# Design review: a minibinder for small ribosomal subunit protein eS24

The binder covered a surface of small ribosomal subunit protein eS24 where strands rich in charged side chains met helices bearing leucine and valine. The starting design, 75 residues long, contacted it through two helices, chiefly the first.

Target: MEIEILGQEDNPLLHRTDVQFKIVHDDATPSRLSVRDSLAAKLDKDSEEVVVHELDTKFGMRKTRGRAKVYDSPAQAAEVEHDHMLERNKIGADDADAEEAE

Starting design: NEEEDELDEEEEEKLERLKYYTITFIDNVEDIIMYNIKKFRRSGGGMSISELIRKIISGIQLETKKFIEKLKALQ

The predicted pose of the binder on its target:
Amino acid sequence: MEIEILGQEDNPLLHRTDVQFKIVHDDATPSRLSVRDSLAAKLDKDSEEVVVHELDTKFGMRKTRGRAKVYDSPAQAAEVEHDHMLERNKIGADDADAEEAE
Amino acid sequence: NEEEDELDEEEEEKLERLKYYTITFIDNVEDIIMYNIKKFRRSGGGMSISELIRKIISGIQLETKKFIEKLKALQ
Repeated sequence: MEIEILGQEDNPLLHRTDVQFKIVHDDATPSRLSVRDSLAAKLDKDSEEVVVHELDTKFGMRKTRGRAKVYDSPAQAAEVEHDHMLERNKIGADDADAEEAE
Repeated sequence: NEEEDELDEEEEEKLERLKYYTITFIDNVEDIIMYNIKKFRRSGGGMSISELIRKIISGIQLETKKFIEKLKALQ
């Protein structure tokens, strides 16, 4: 998959950067954690510093738009994000293989 | 990127950006409020309620200014 950063904005009060991005994918819609890991690599950040929020696939297209919040640290992410969002992004989890195991 | 009807595609892109800016604005305001309340509770008296309110107001003002600038650029 290829990730294109559409916008970045600092939010110093929350010690994070808000990111808008677009994904061009070849076949399947990428998983949330696959997007998180790829976005972290592109931004030279730790995967546990990146919290992916919305992923919107335009109907009938291989294009997905999304937004993410990139924190200064995983601890800062844990202080700002709701528990369910931390769980969906495996913040504080050691095993990413369990994503969407259900 | 404007191979077909440029107005239709451009208008759809603006609507997608408007949706994104709106959702981000609402979400960021909530995060600012809740995060500052948490910090106030953990401060153990190191932050007054007046300081908490000022931080929240300042944060919301900044987010609102950013949101309005993005809307103006989208016109």

All structures and binding outcomes here were computed, and none was measured. A script chose the substitutions and applied each set to the best design so far. Residues belong to the binder unless identified as the target's.

## 1. I23V+N28H+K38R

I23 grazed target E54 and R67, N28 hydrogen-bonded to target R16 and D18, and K38 to the backbone of target E79. Introducing these substitutions lowered predicted affinity. The binder could not be placed reliably, which left the cause unclear.

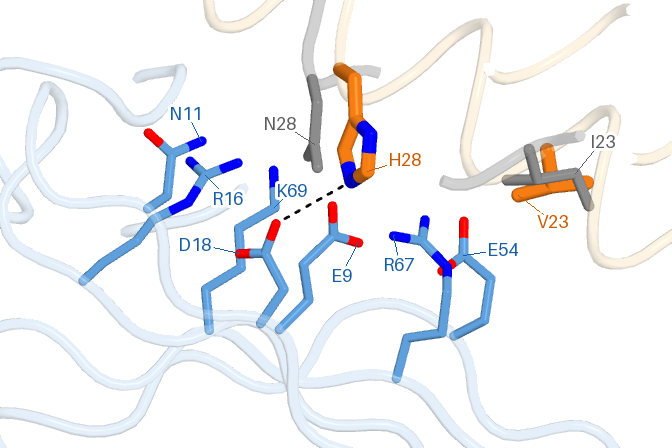
N28H and I23V near target R16, D18, E54 and R67, with old side chains gray, new ones orange and target residues blue. Only one of the repeated predictions is pictured each time, with dashes for its possible hydrogen bonds; the text follows the consensus of the predictions, so the two can differ.

## 2. Y20Q+Y35S

Y20 rested against target Q20 and R67. Y35 lay across target L14, Q76, E79 and V80, hydrogen-bonding to that glutamine. On this prediction, the pair weakened binding. No dependable geometry emerged, but smaller polar side chains probably could not replace the rings' broad packing.

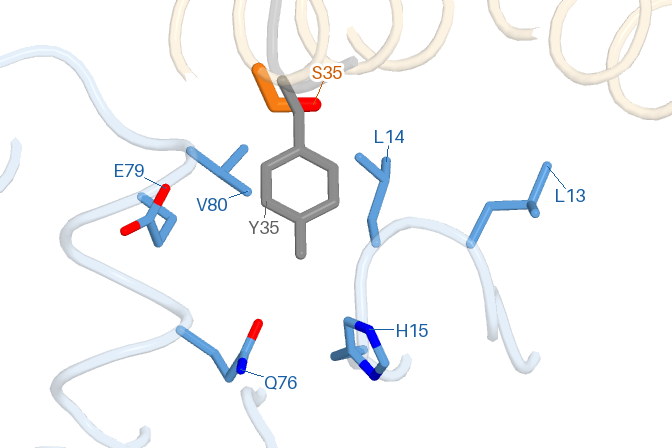
Y35S beside target L14, Q76, E79 and V80.

## 3. E13Y+D27S+N28D

E13 formed a salt bridge with target R65, and D27 with target R67 and K69; N28 hydrogen-bonded to target R16 and D18. According to the structural model, binding decreased. Placement was uncertain, though removing acids from basic partners and adding one near target D18 may both have hurt.

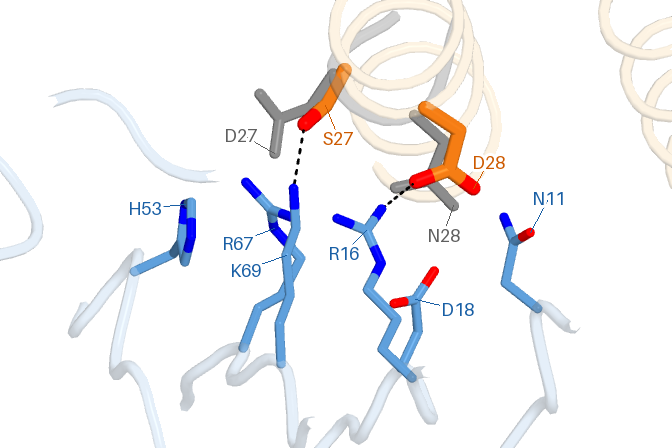
N28D and D27S near target R16, D18, R67 and K69.

## 4. N28Y+K70N

N28 hydrogen-bonded to target R16 and D18, while K70, on the second helix, paired with target E9. These substitutions lowered computed affinity. The new contacts were unresolved; crowding by tyrosine or the lost positive charge could have been responsible.

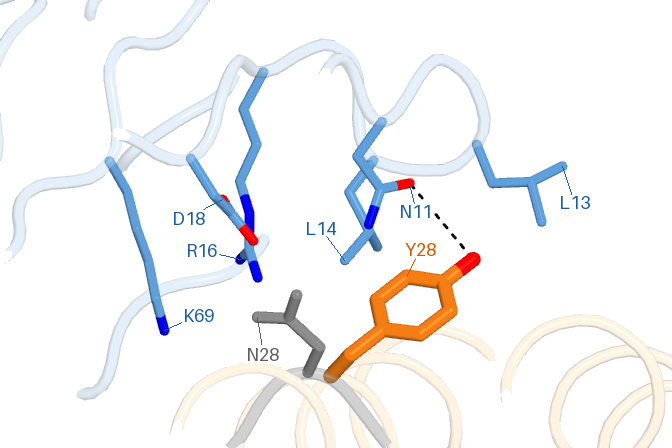
N28Y among target N11, L14, R16 and D18.

## 5. Y20V+D31G+K38I

Y20 touched target Q20 and R67, and K38 the backbone of target E79. D31 formed salt bridges with target R16 and K69 and touched target V80. Predicted binding became far weaker, with no trustworthy arrangement. Glycine may have loosened the helix, compounding the loss of a ring and charged groups.

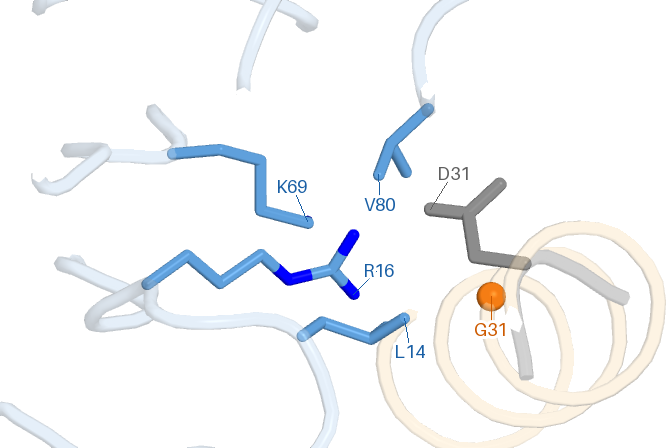
D31G facing target L14, R16, K69 and V80.

## 6. D27T+D31L+E63R

D27 paired with target R67 and K69, and D31 with target R16 and K69; E63 hydrogen-bonded to target N11. In the model, binding decreased sharply. Although the complex was poorly defined, stripping both acids from this basic cluster was a plausible cause.

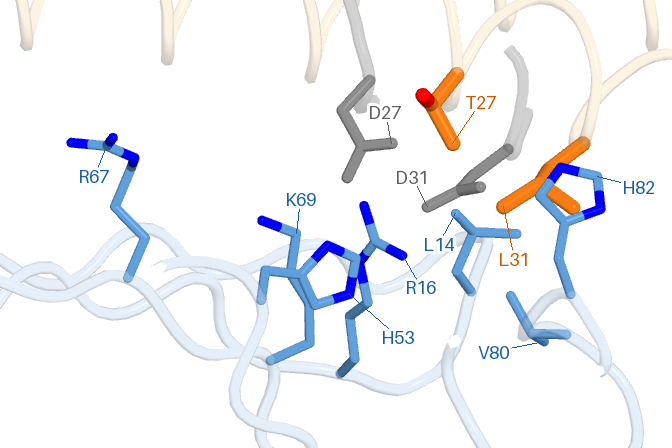
D31L and D27T near target R16, R67 and K69.

## 7. N28L+I32Y

N28 hydrogen-bonded to target R16 and D18, and I32 leaned on target L14. Introducing the pair kept predicted affinity about the same, and it was not adopted. L28 contacted target N11 and L14, and Y32 target L13 and L14. Added packing perhaps offset the lost hydrogen bonds.

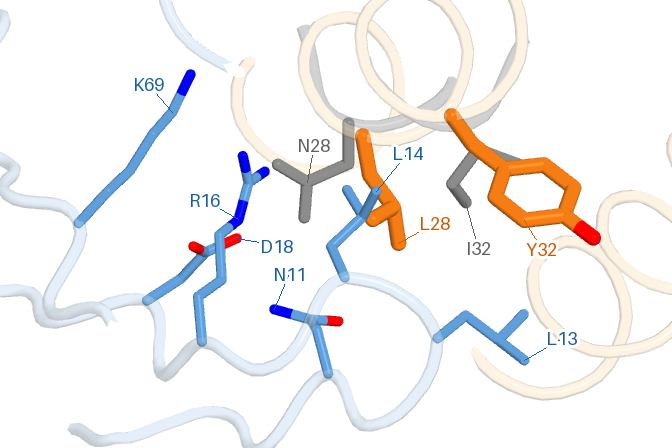
N28L and I32Y beside target N11, L13 and L14.

## 8. E12K+R42K

E12 formed a salt bridge with target K58, and R42 with target E79. On this prediction, binding was little different, so the starting design remained the best so far. K12 made no lasting contact, while K42 kept its bridge. Apparently the first pairing was dispensable and the second accepted either base.

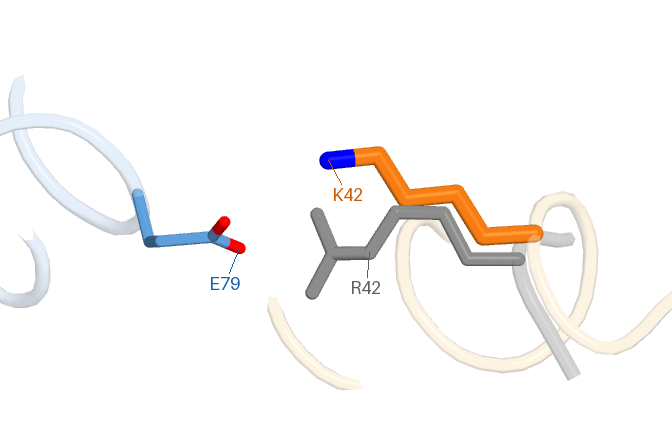
R42K opposite target E79.

## 9. Y20Q+E30Q+Y35S

Y20 lay against target Q20 and R67, E30 hydrogen-bonded to target H82, and Y35 covered target L14, Q76, E79 and V80. Modelled binding decreased, and the binder's position was uncertain. As design 2 fared similarly without E30Q, losing the tyrosines was the likelier cause.

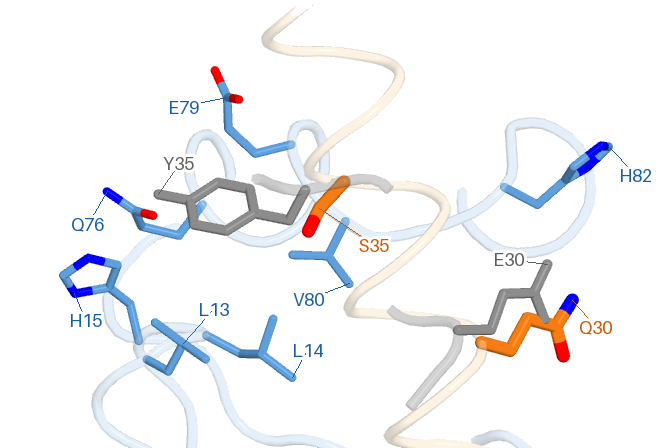
Y35S and E30Q near target L14, Q76, V80 and H82.

## 10. D27E+E63Y

D27 rested on target R67 and paired with it and target K69; E63 hydrogen-bonded to target N11. Introducing both substitutions greatly raised predicted affinity, and they were carried forward.

E27 kept the salt bridges, while Y63 both hydrogen-bonded to target N11 and packed against it. N28 exchanged target D18 for target N11, D31 reached target L14, and L62 met target L13. D31 also no longer sat near the like charge of target E81. Glutamate's reach and tyrosine's surface may have seated the helices better, though neither was tested alone.

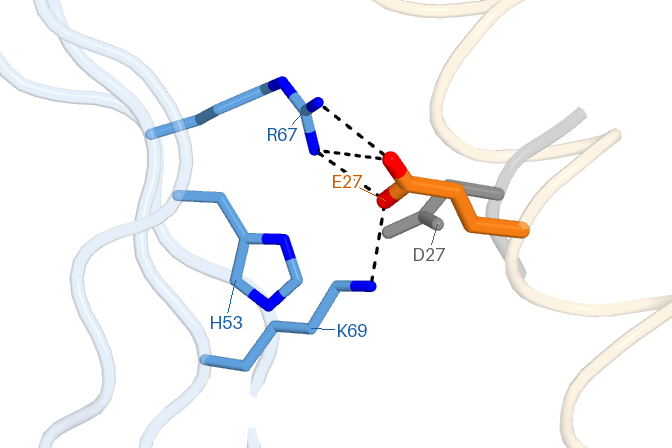
D27E beside target H53, R67 and K69.

## 11. T24M+M34Y+R42K

T24 skimmed target D18, M34 had no stable partner, and R42 paired with target E79. On this prediction, binding grew stronger, and all three were kept.

M24 settled against target D18 and Y34 against target V80 and H82, while K42 preserved the salt bridge. K38 gained a hydrogen bond to the backbone of target A78. The larger side chains at 24 and 34 probably filled unused space.

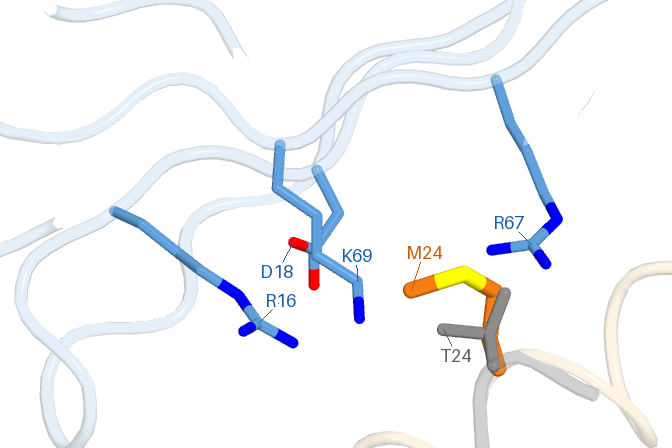
T24M near target R16, D18, R67 and K69.

## 12. I23L+Y35F+K42I

I23 now rested on target R67, Y35 covered target L14, Q76, E79 and V80, and K42 paired with target E79. According to the model, binding decreased greatly. L23 kept its contact, but F35 lost target Q76 and I42 disengaged. The missing hydroxyl, the missing charge or both probably mattered.

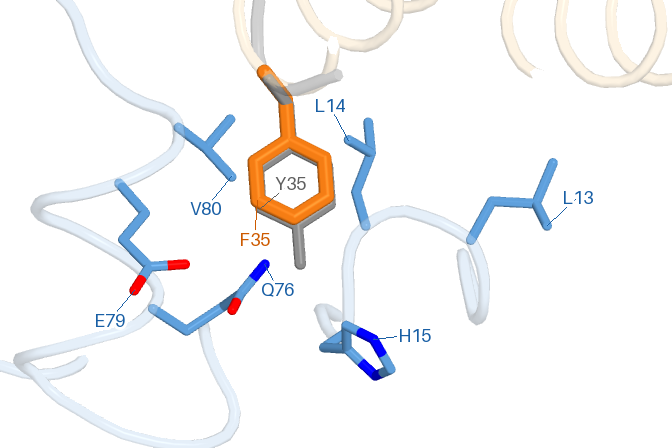
Y35F among target L14, Q76, E79 and V80.

## 13. E16G+I23A+K42M

E16 brushed target R65, I23 contacted target R67, and K42 paired with target E79. These substitutions lowered predicted affinity. G16 and A23 made no sustained contact, and M42 only grazed target E79. The lost salt bridge and glycine's flexibility were plausible costs.

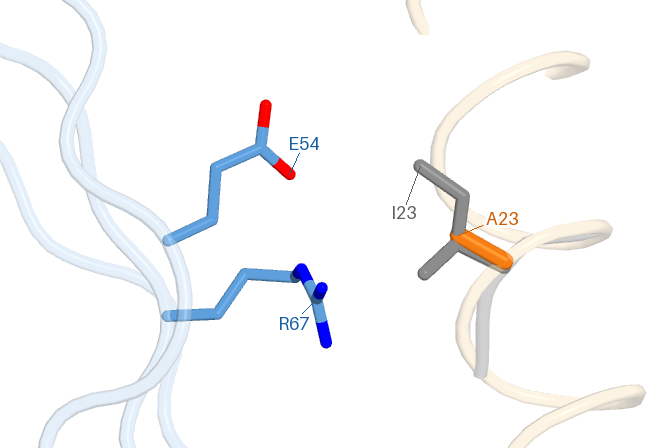
I23A near target E54 and R67.

## 14. I23F+M24L

I23 lay against target R67, and M24 against target D18. The pair made computed binding weaker. F23 scarcely reached target R67, L24 kept its partner, and I32 lost target L13. The altered shapes may have shifted the helix, but the contacts did not settle which mattered.

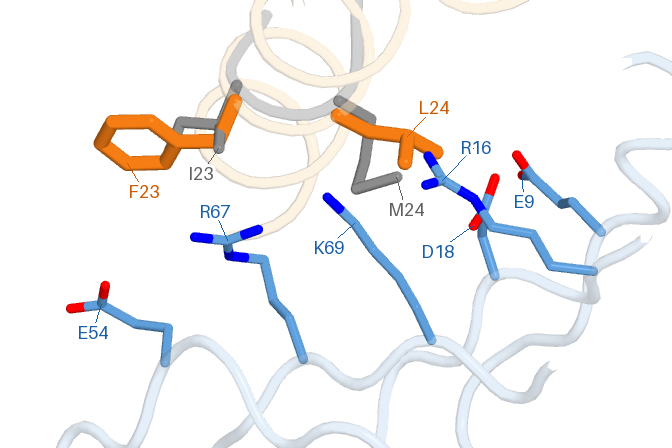
M24L and I23F beside target D18, E54 and R67.

## 15. E16Y+I32F

E16 lightly touched target R65, and I32 sat against target L13 and L14. In the structural model, binding decreased. Y16 packed against target R65 and F32 retained both leucines, while K38 lost its packing with target E79. These contacts explained little, although phenylalanine may have fitted less comfortably.

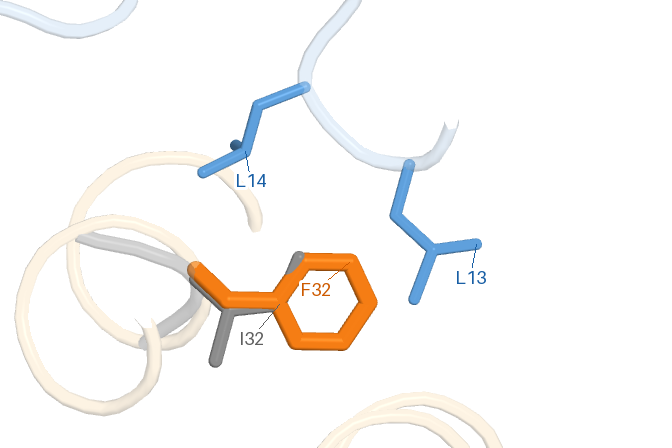
I32F against target L13 and L14.

## 16. E16Y+R17Q+I23T

E16 grazed target R65, R17 lacked a consistent partner, and I23 rested on target R67. Introducing these substitutions raised predicted affinity, and all were kept.

Y16 lay against target R65, Q17 hydrogen-bonded to target Q20, and T23 only brushed target R67. The new contacts probably outweighed any loss at 23. Since E16Y also appeared in design 15, it did not guarantee improvement.

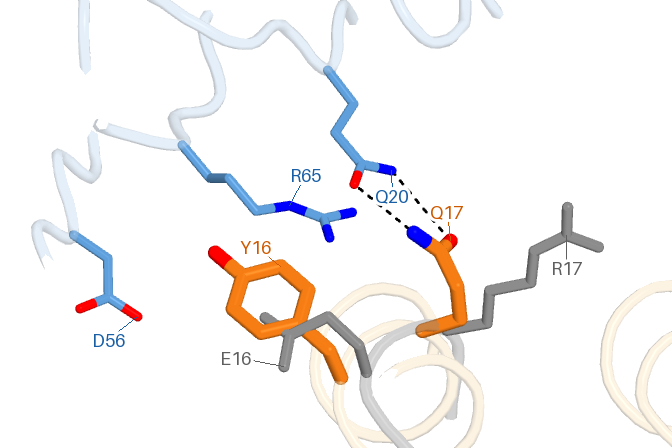
E16Y and R17Q near target Q20, D56 and R65.

## What this target wants from a binder

Design 16 was the best overall, with predicted binding far stronger than at the start. It carried E16Y+R17Q+I23T+T24M+D27E+M34Y+R42K+E63Y.

Final design: NEEEDELDEEEEEKLYQLKYYTTMFIENVEDIIYYNIKKFRKSGGGMSISELIRKIISGIQLYTKKFIEKLKALQ

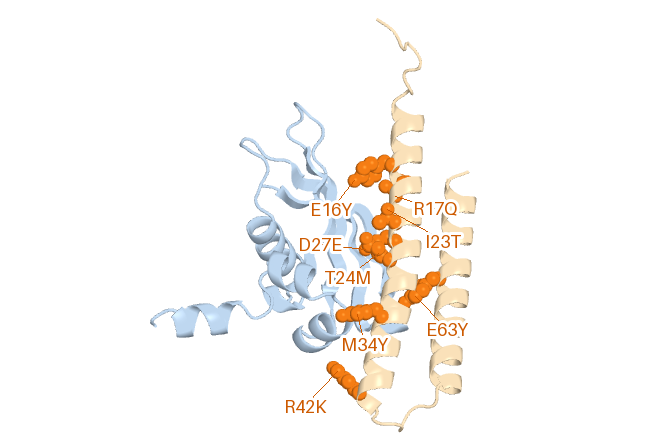
The final complex, with the target pale blue, the binder pale orange and substituted side chains as orange spheres.

The predictions favored complementary charges along the first helix: acids at 27 and 31 facing target R16, R67 and K69, and lysine or arginine at 42 facing target E79. K38 hydrogen-bonded to the neighboring target backbone, while K66 and K70 paired with target E9.

They also favored broad packing, much of it by tyrosine, whose ring and hydroxyl suit a partly polar surface. Y20 covered target Q20 and R67, Y34 and Y35 the patch around target V80, and Y63 target N11. M24 reached target D18, and aliphatic I32 and L62 met the target's leucines. Y16 and hydrogen-bonding Q17 extended the interface along the strands.

The predictions argued against neutralizing 27, 31 or 42, shrinking the tyrosines at 20 and 35, placing glycine in the first helix, or using phenylalanine at 23, 32 or 35. Because every design combined substitutions, these preferences for individual positions remained inferences.